Side-chain requirements of a minibinder against ribosomal protein bL21

A glutamate on a short loop between two strands marked one edge of the site on the target, bacterial large ribosomal subunit protein bL21. The site also offered aliphatic side chains, an arginine and accessible loop backbone. All structures and changes in binding described here were computed, and none was measured.

Target sequence: MYAVIESGGKQHRVTEGEILQLEKLKAGAGDEVTFDRILLVGEGESVKIGTPYIEGGQVTAEVLKQSRGSKIKVVKFNRRKHFQKTQGHRQSFTEVKITGIKG

Starting minibinder, 91 residues: GPMSDEEAAARITAAAHEELRKLRANGESRAEAYRRFNRAIRRMRRRLRRGGVSPERVRMYVIKLYWAGDMLIENYFRRRRAAADDDDDDQ

Modelled complex:
Amino acid sequence: MYAVIESGGKQHRVTEGEILQLEKLKAGAGDEVTFDRILLVGEGESVKIGTPYIEGGQVTAEVLKQSRGSKIKVVKFNRRKHFQKTQGHRQSFTEVKITGIKG
Amino acid sequence: GPMSDEEAAARITAAAHEELRKLRANGESRAEAYRRFNRAIRRMRRRLRRGGVSPERVRMYVIKLYWAGDMLIENYFRRRRAAADDDDDDQ
Repeated sequence: MYAVIESGGKQHRVTEGEILQLEKLKAGAGDEVTFDRILLVGEGESVKIGTPYIEGGQVTAEVLKQSRGSKIKVVKFNRRKHFQKTQGHRQSFTEVKITGIKG
Repeated sequence: GPMSDEEAAARITAAAHEELRKLRANGESRAEAYRRFNRAIRRMRRRLRRGGVSPERVRMYVIKLYWAGDMLIENYFRRRRAAADDDDDDQ
């Protein structure tokens, strides 16, 4: 089963058991977080589309760690202009493990 | 009046399944499937705009179509790969 969640202004395709990095969340390591902004849910060949979100949809995850990104800029290889537009931002993130998808 | 969210979602769902149906019927390669799917996305964008859907909502539904179709296409190819592996190990 797959879901696409909206978190931190970005979309993330997730599956149960997947580990991913999200925009910083207010939670501690070991905490359970719940996402209710589910854009779509799919299982096999079945797809449900939210209008705008799946009613009764829920994705749960366990916070694995809170991290502050290094001062190293995010660079995409083979893109010359990215080297010229270094952002001074530190990238904070929350790493989570998806524990359940209901939708 | 403007196309409702329910109508847009129904059209997106139907489009994603139609692209999967064509993939199965034609036996397309991964590259061919995504090339055809990209054309379907462009057609849906135009349809939504002509249906009076705001630019922000058009973007959101196009994103939803992208993810729905990508999931179905990737699942199709993953299943074919898994089936081939199982045939090799069949008892």

Below, target residues are always identified as such, and all others belong to the binder. In the starting model, His17, Leu20 and Arg24 of helix 1 converged on that glutamate, target Glu45, while helix 3 lay across the target's strands. Each step mutated the parent sequence, meaning the best design up to that point.

In step 1, Asp5→Gly, Tyr61→His and Ala68→Asn appeared to leave predicted affinity far lower. Asp5 had rested on target Thr51, Tyr61 had grazed the same region, and Ala68 had lain near target Leu40, Val47 and Ile49. The variant could not be placed reliably. A polar amide may suit that hydrophobic patch poorly, although its effect was not isolated.

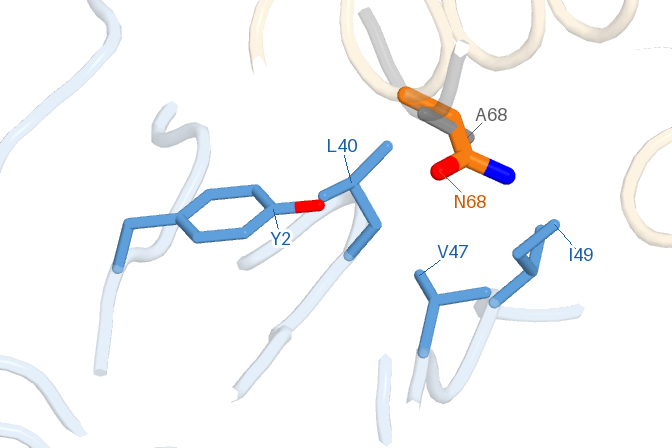
Ala68→Asn beside target Leu40, Val47 and Ile49, with the old side chain gray, the new one orange and target residues blue. These views use one predicted model apiece and draw its polar contacts as dashes; only those that persist from model to model count as bonds in the text.

In step 2, Ala9→Pro was predicted to be strongly unfavorable. Ala9 had sat against target Ile49, and no dependable complex emerged after the mutation. Proline lacks a backbone amide hydrogen and probably distorted helix 1.

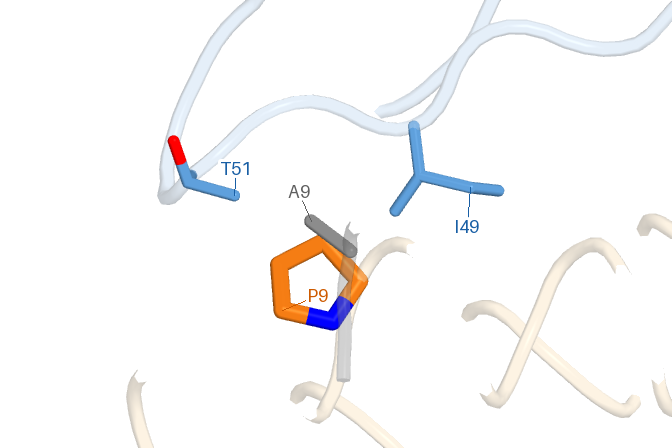
Ala9→Pro beside target Ile49 and Thr51.

When step 3 applied Leu20→Ser, Trp67→Gln and Arg78→Asn, predicted binding fell sharply. Leu20 had leaned on target Glu45 and Trp67 had covered target Val4 and Arg13, whereas Arg78 had no lasting contact. The new arrangement was uncertain, plausibly because large nonpolar surfaces had been removed from both helices.

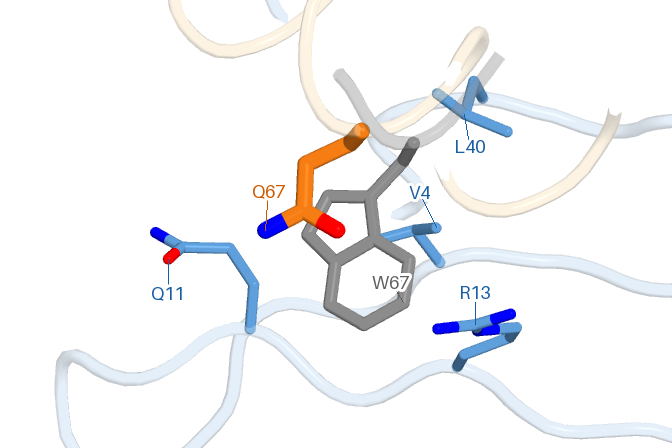
Trp67→Gln beside target Val4, Gln11, Arg13 and Leu40.

In step 4, His17→Phe seemed to lower computed affinity. Phenylalanine still touched target Glu45 but could not reproduce the histidine's hydrogen bond to its backbone, suggesting that the ring's polarity mattered.

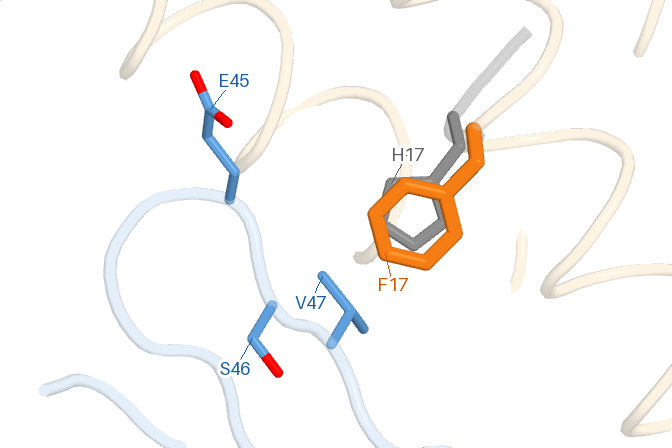
His17→Phe beside target Glu45, Ser46 and Val47.

In step 5, Asp5→His was predicted to be favorable, and it entered the parent sequence. Near the start of helix 1, aspartate had contacted only target Thr51. Histidine also reached target Pro52, and Glu6 settled against target Thr51. The flat ring probably offered this loop a broader surface than the carboxylate had.

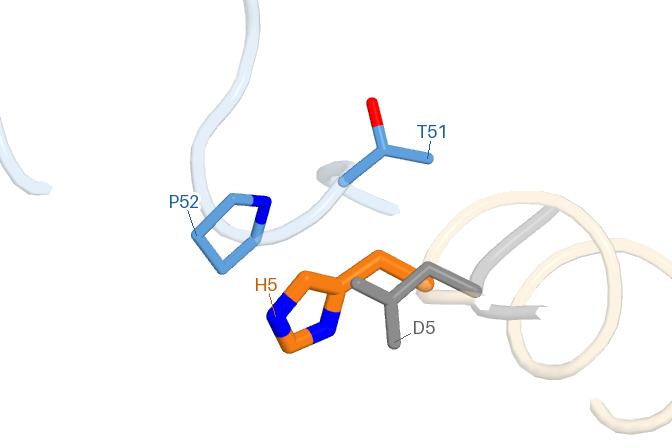
Asp5→His beside target Thr51 and Pro52.

With Lys64→Arg, Met71→Tyr and Leu72→Ala applied in step 6, modelled binding dropped steeply. Lys64 had lain along target Leu39 and Ile49 while hydrogen-bonding to the backbone of target Gly50 and Pro52. Met71 had met target Tyr2, Arg13 and Leu40, and Leu72 had met target Glu45 and Val47. No trustworthy complex resulted, and the loss could not be assigned to any one of these helix 3 mutations.

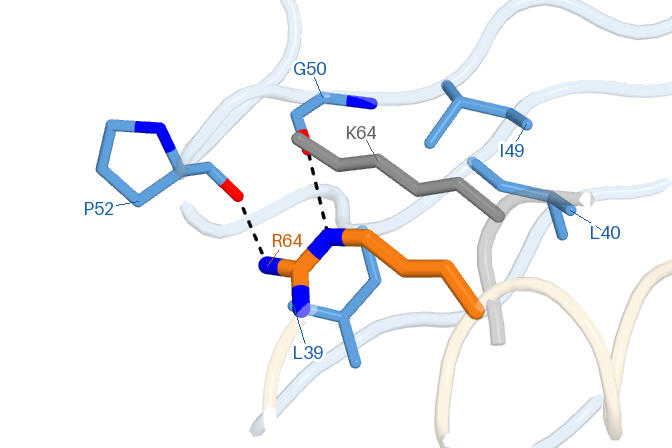
Lys64→Arg beside target Leu39, Ile49, Gly50 and Pro52.

In step 7, Asn75→Gly appeared to reduce predicted affinity. Asparagine had fitted against target Gly44 in the glutamate-bearing loop, and glycine kept no persistent contact. Its flexibility may also have loosened helix 3.

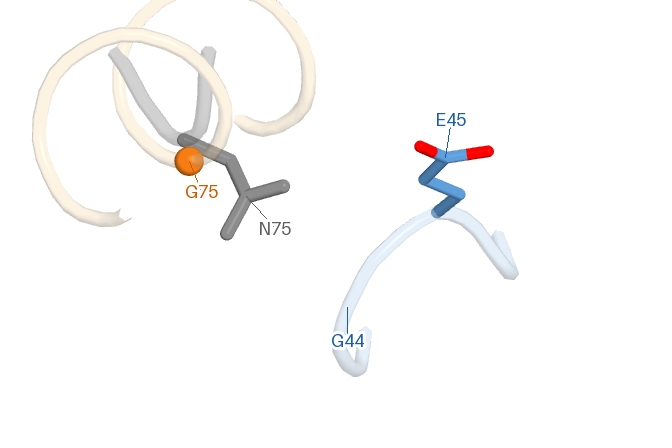
Asn75→Gly beside target Gly44 and Glu45.

In step 8, Lys64→Ser, Asn75→His and Arg79→His were computed to be highly unfavorable. The parent sequence had used these positions for bonds to the backbone of target Gly50 and Pro52, contact with target Gly44, and a salt bridge to target Glu45, respectively. The variant's position was unresolved, but serine was presumably too short to replace lysine, and a mostly neutral histidine would pair poorly with glutamate.

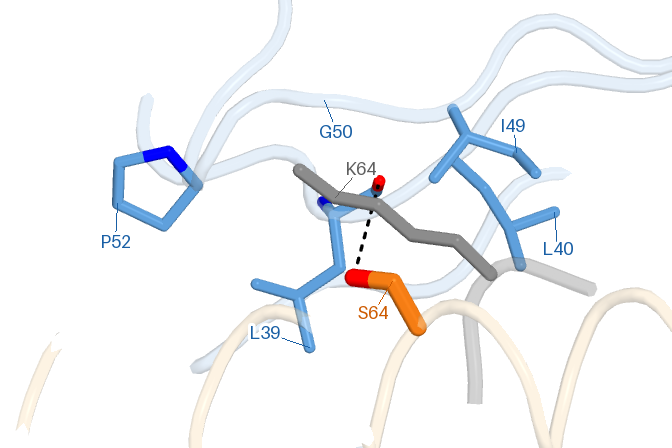
Lys64→Ser beside target Leu39, Ile49, Gly50 and Pro52.

When Ile63→Leu was applied in step 9, predicted binding went down. Both isomers lay against target Gln11, so the contacts did not explain the difference.

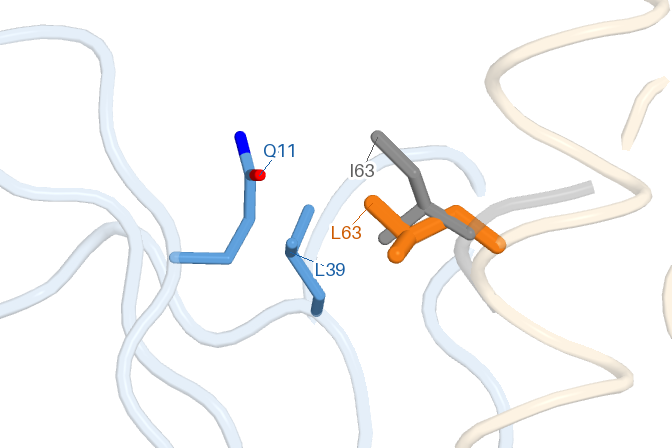
Ile63→Leu beside target Gln11 and Leu39.

In step 10, Asp70→Gln seemed to raise computed affinity, and it was carried forward with His5. A salt bridge from helix 3 to target Arg13 gave way to a glancing contact, which did not account for the gain. Glutamine may have helped through its greater helix propensity or a lower cost of partial burial.

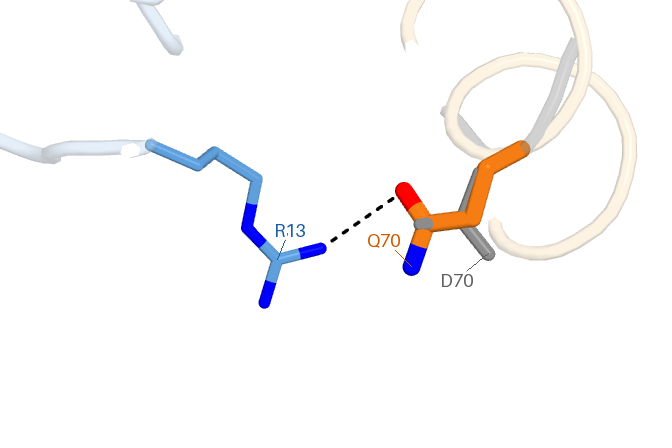
Asp70→Gln beside target Arg13.

In step 11, Lys64→Leu, Met71→Ile and Asn75→Gly were predicted to be very unfavorable. Leu64 kept the contacts with target Leu39 and Ile49 but lost the backbone hydrogen bonds, Gly75 released target Gly44, and Ile63 slipped off target Gln11. Ile71 touched target Arg13 as well as Tyr2, while Ala68 gained target Val47 and Leu72 gained target Ser46. The added packing apparently did not offset the losses, of which only that at position 75 had been tested alone.

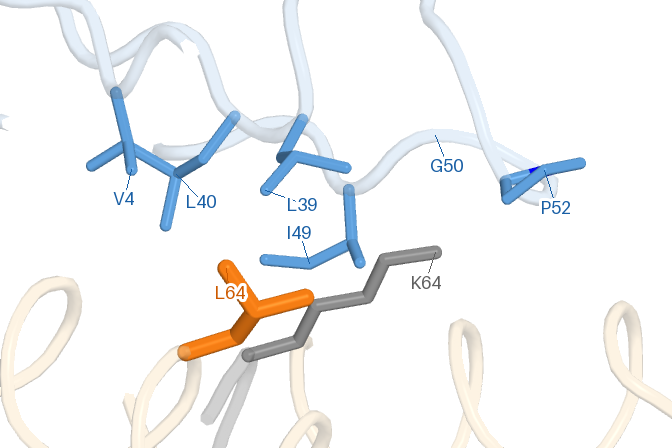
Lys64→Leu beside target Leu39, Ile49, Gly50 and Pro52.

Once Glu6→Asp, Ala9→Ile and Arg78→Glu were applied in step 12, expected binding declined greatly. Glu6 had touched target Thr51, Ala9 had faced target Ile49, and Arg78 by then had a hydrogen bond to target Tyr2. No reliable fit was found. Crowding at position 9 and charge reversal at position 78 were both possible causes.

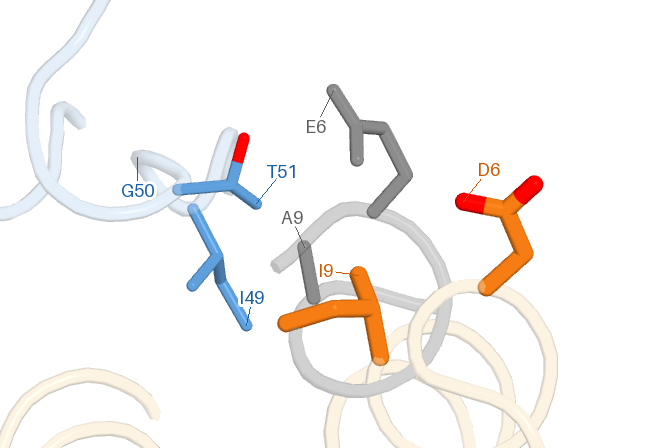
Ala9→Ile and Glu6→Asp beside target Ile49, Gly50 and Thr51.

In step 13, Leu20→Glu appeared to leave modelled affinity much lower. Leucine had rested against target Glu45, and the variant had no well-defined binding mode. A second carboxylate there probably introduced repulsion while removing a nonpolar support.

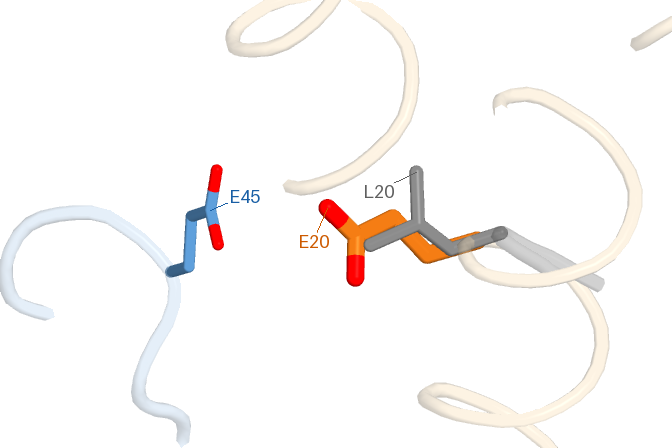
Leu20→Glu beside target Glu45.

In step 14, Trp67→Phe had essentially no predicted effect, and the parent sequence kept tryptophan. The smaller ring still covered target Val4 and Arg13 and also met target Gln11, suggesting that an aromatic face mattered more than the indole itself.

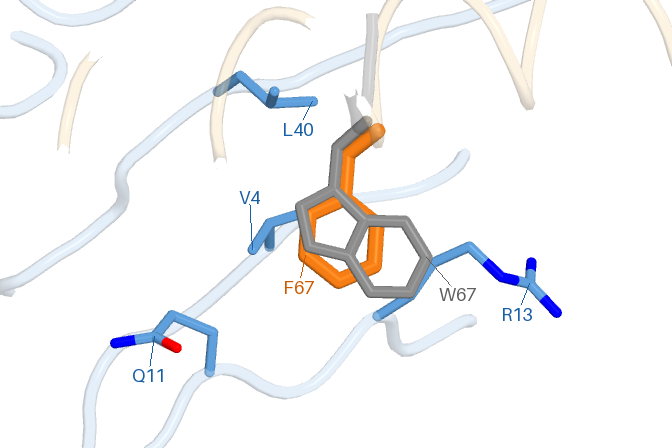
Trp67→Phe beside target Val4, Gln11 and Arg13.

When step 15 introduced Ala9→Trp, Lys64→Tyr and Ala68→Arg, computed binding weakened severely. All three original residues had lain on or near target Ile49, and the variant could not be positioned with confidence. The bulky replacements likely overfilled this space, and tyrosine would hardly mimic lysine's bonds to the loop.

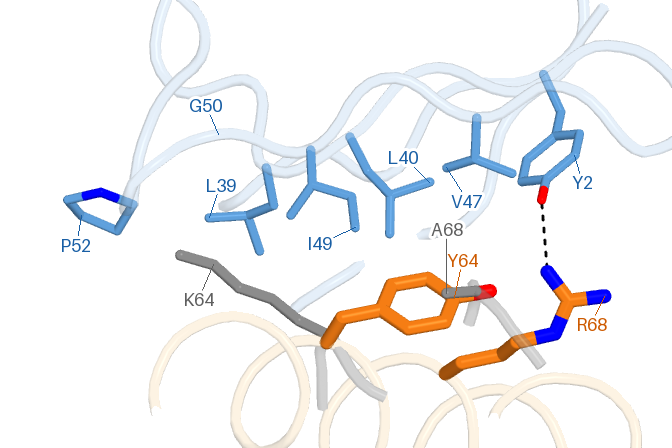
Lys64→Tyr and Ala68→Arg beside target Leu39, Leu40, Val47 and Ile49.

In step 16, Arg11→Leu, Met60→Leu and Met71→Ile seemed to leave predicted affinity higher, and all three joined the parent sequence. Position 11 had no stable target contact before or after, and Leu60 touched target Leu39 more lightly than methionine had. Ile71 exchanged firm contact with target Tyr2 for light contacts across target Tyr2, Val4, Arg13, Leu40 and Gly42, while Lys64 gained target Leu40. Helix 3 may have seated better, but the contacts gave no clear explanation and no single mutation could be credited.

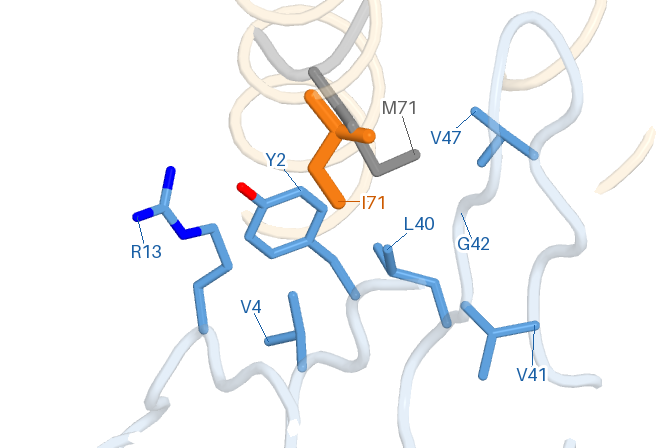
Met71→Ile beside target Tyr2, Val4, Arg13, Leu40 and Gly42.

In step 17, Ile63→Thr was predicted to be unfavorable. Threonine remained against target Gln11, and Ala68 and Ile71 even gained contact with target Val47 and Arg13, respectively, so the contacts left the loss unexplained. Since leucine had also fared worse, this position may need both β-branching and a fully nonpolar side chain.

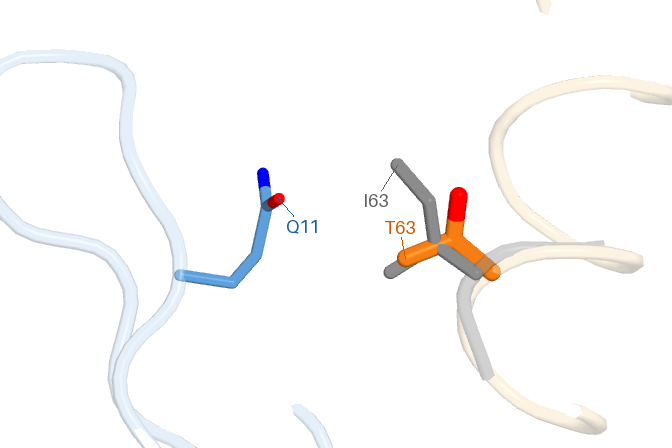
Ile63→Thr beside target Gln11.

With Ile63→Thr, Lys64→Leu and Trp67→Phe applied in step 18, modelled binding went down. Thr63 only brushed target Gln11, and Phe67 retained target Val4 and Arg13. Leu64 met target Val4 and Leu39 but lost target Leu40 and the bonds to the loop backbone. His17 gained contact with target Ser46 and Val47, including a bond to the latter's backbone. Threonine alone had been detrimental, so the cost of losing lysine could not be separated.

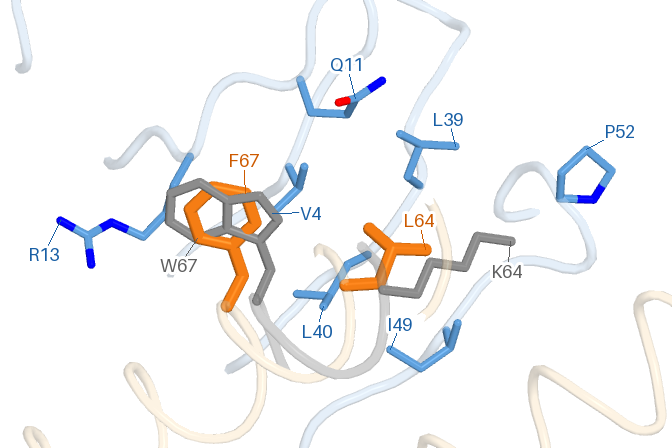
Lys64→Leu and Trp67→Phe beside target Val4, Arg13, Leu39 and Leu40.

The best design was that of step 16, carrying Asp5→His, Arg11→Leu, Met60→Leu, Asp70→Gln and Met71→Ile. It was predicted to bind far better than the starting design. In its confidently modelled interface, Gln70 hydrogen-bonded to target Arg13, and Asn75 to the backbone of target Gly44.

Final sequence: GPMSHEEAAALITAAAHEELRKLRANGESRAEAYRRFNRAIRRMRRRLRRGGVSPERVRLYVIKLYWAGQILIENYFRRRRAAADDDDDDQ

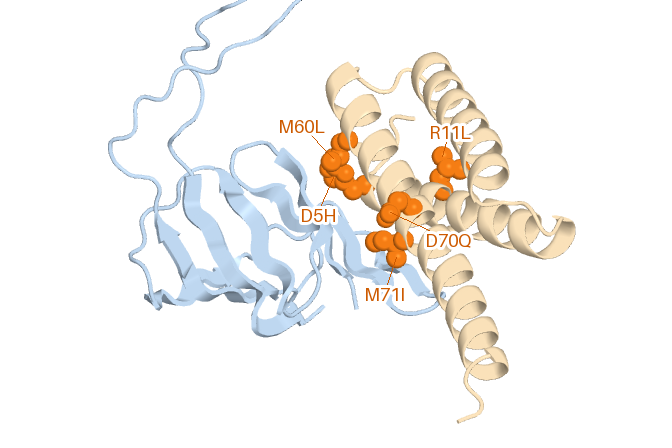
The final complex, with the target pale blue, the binder pale orange and side chains that differ from the start as orange spheres.

On helix 1, the predictions favored histidine at position 5 against target Thr51 and Pro52, and a small, helix-compatible Ala9 alongside Ile12 on target Ile49. Around target Glu45 they favored a hydrogen-bonding His17 and a nonpolar Leu20, accompanied by a salt bridge from Arg24, which was never varied. On helix 3 they favored Ile63 on target Gln11, an aromatic residue at 67 over target Val4 and Arg13, glutamine over aspartate at 70, and Asn75 on target Gly44. Evidence from combined mutations also supported Lys64, with its nonpolar stem on the target's leucines and its amine on the loop backbone, a small residue at 68, and aliphatic residues at 71 and 72. The predictions disfavored proline at 9, an acid facing target Glu45 and glycine at 75, and, less certainly, bulky side chains crowding target Ile49.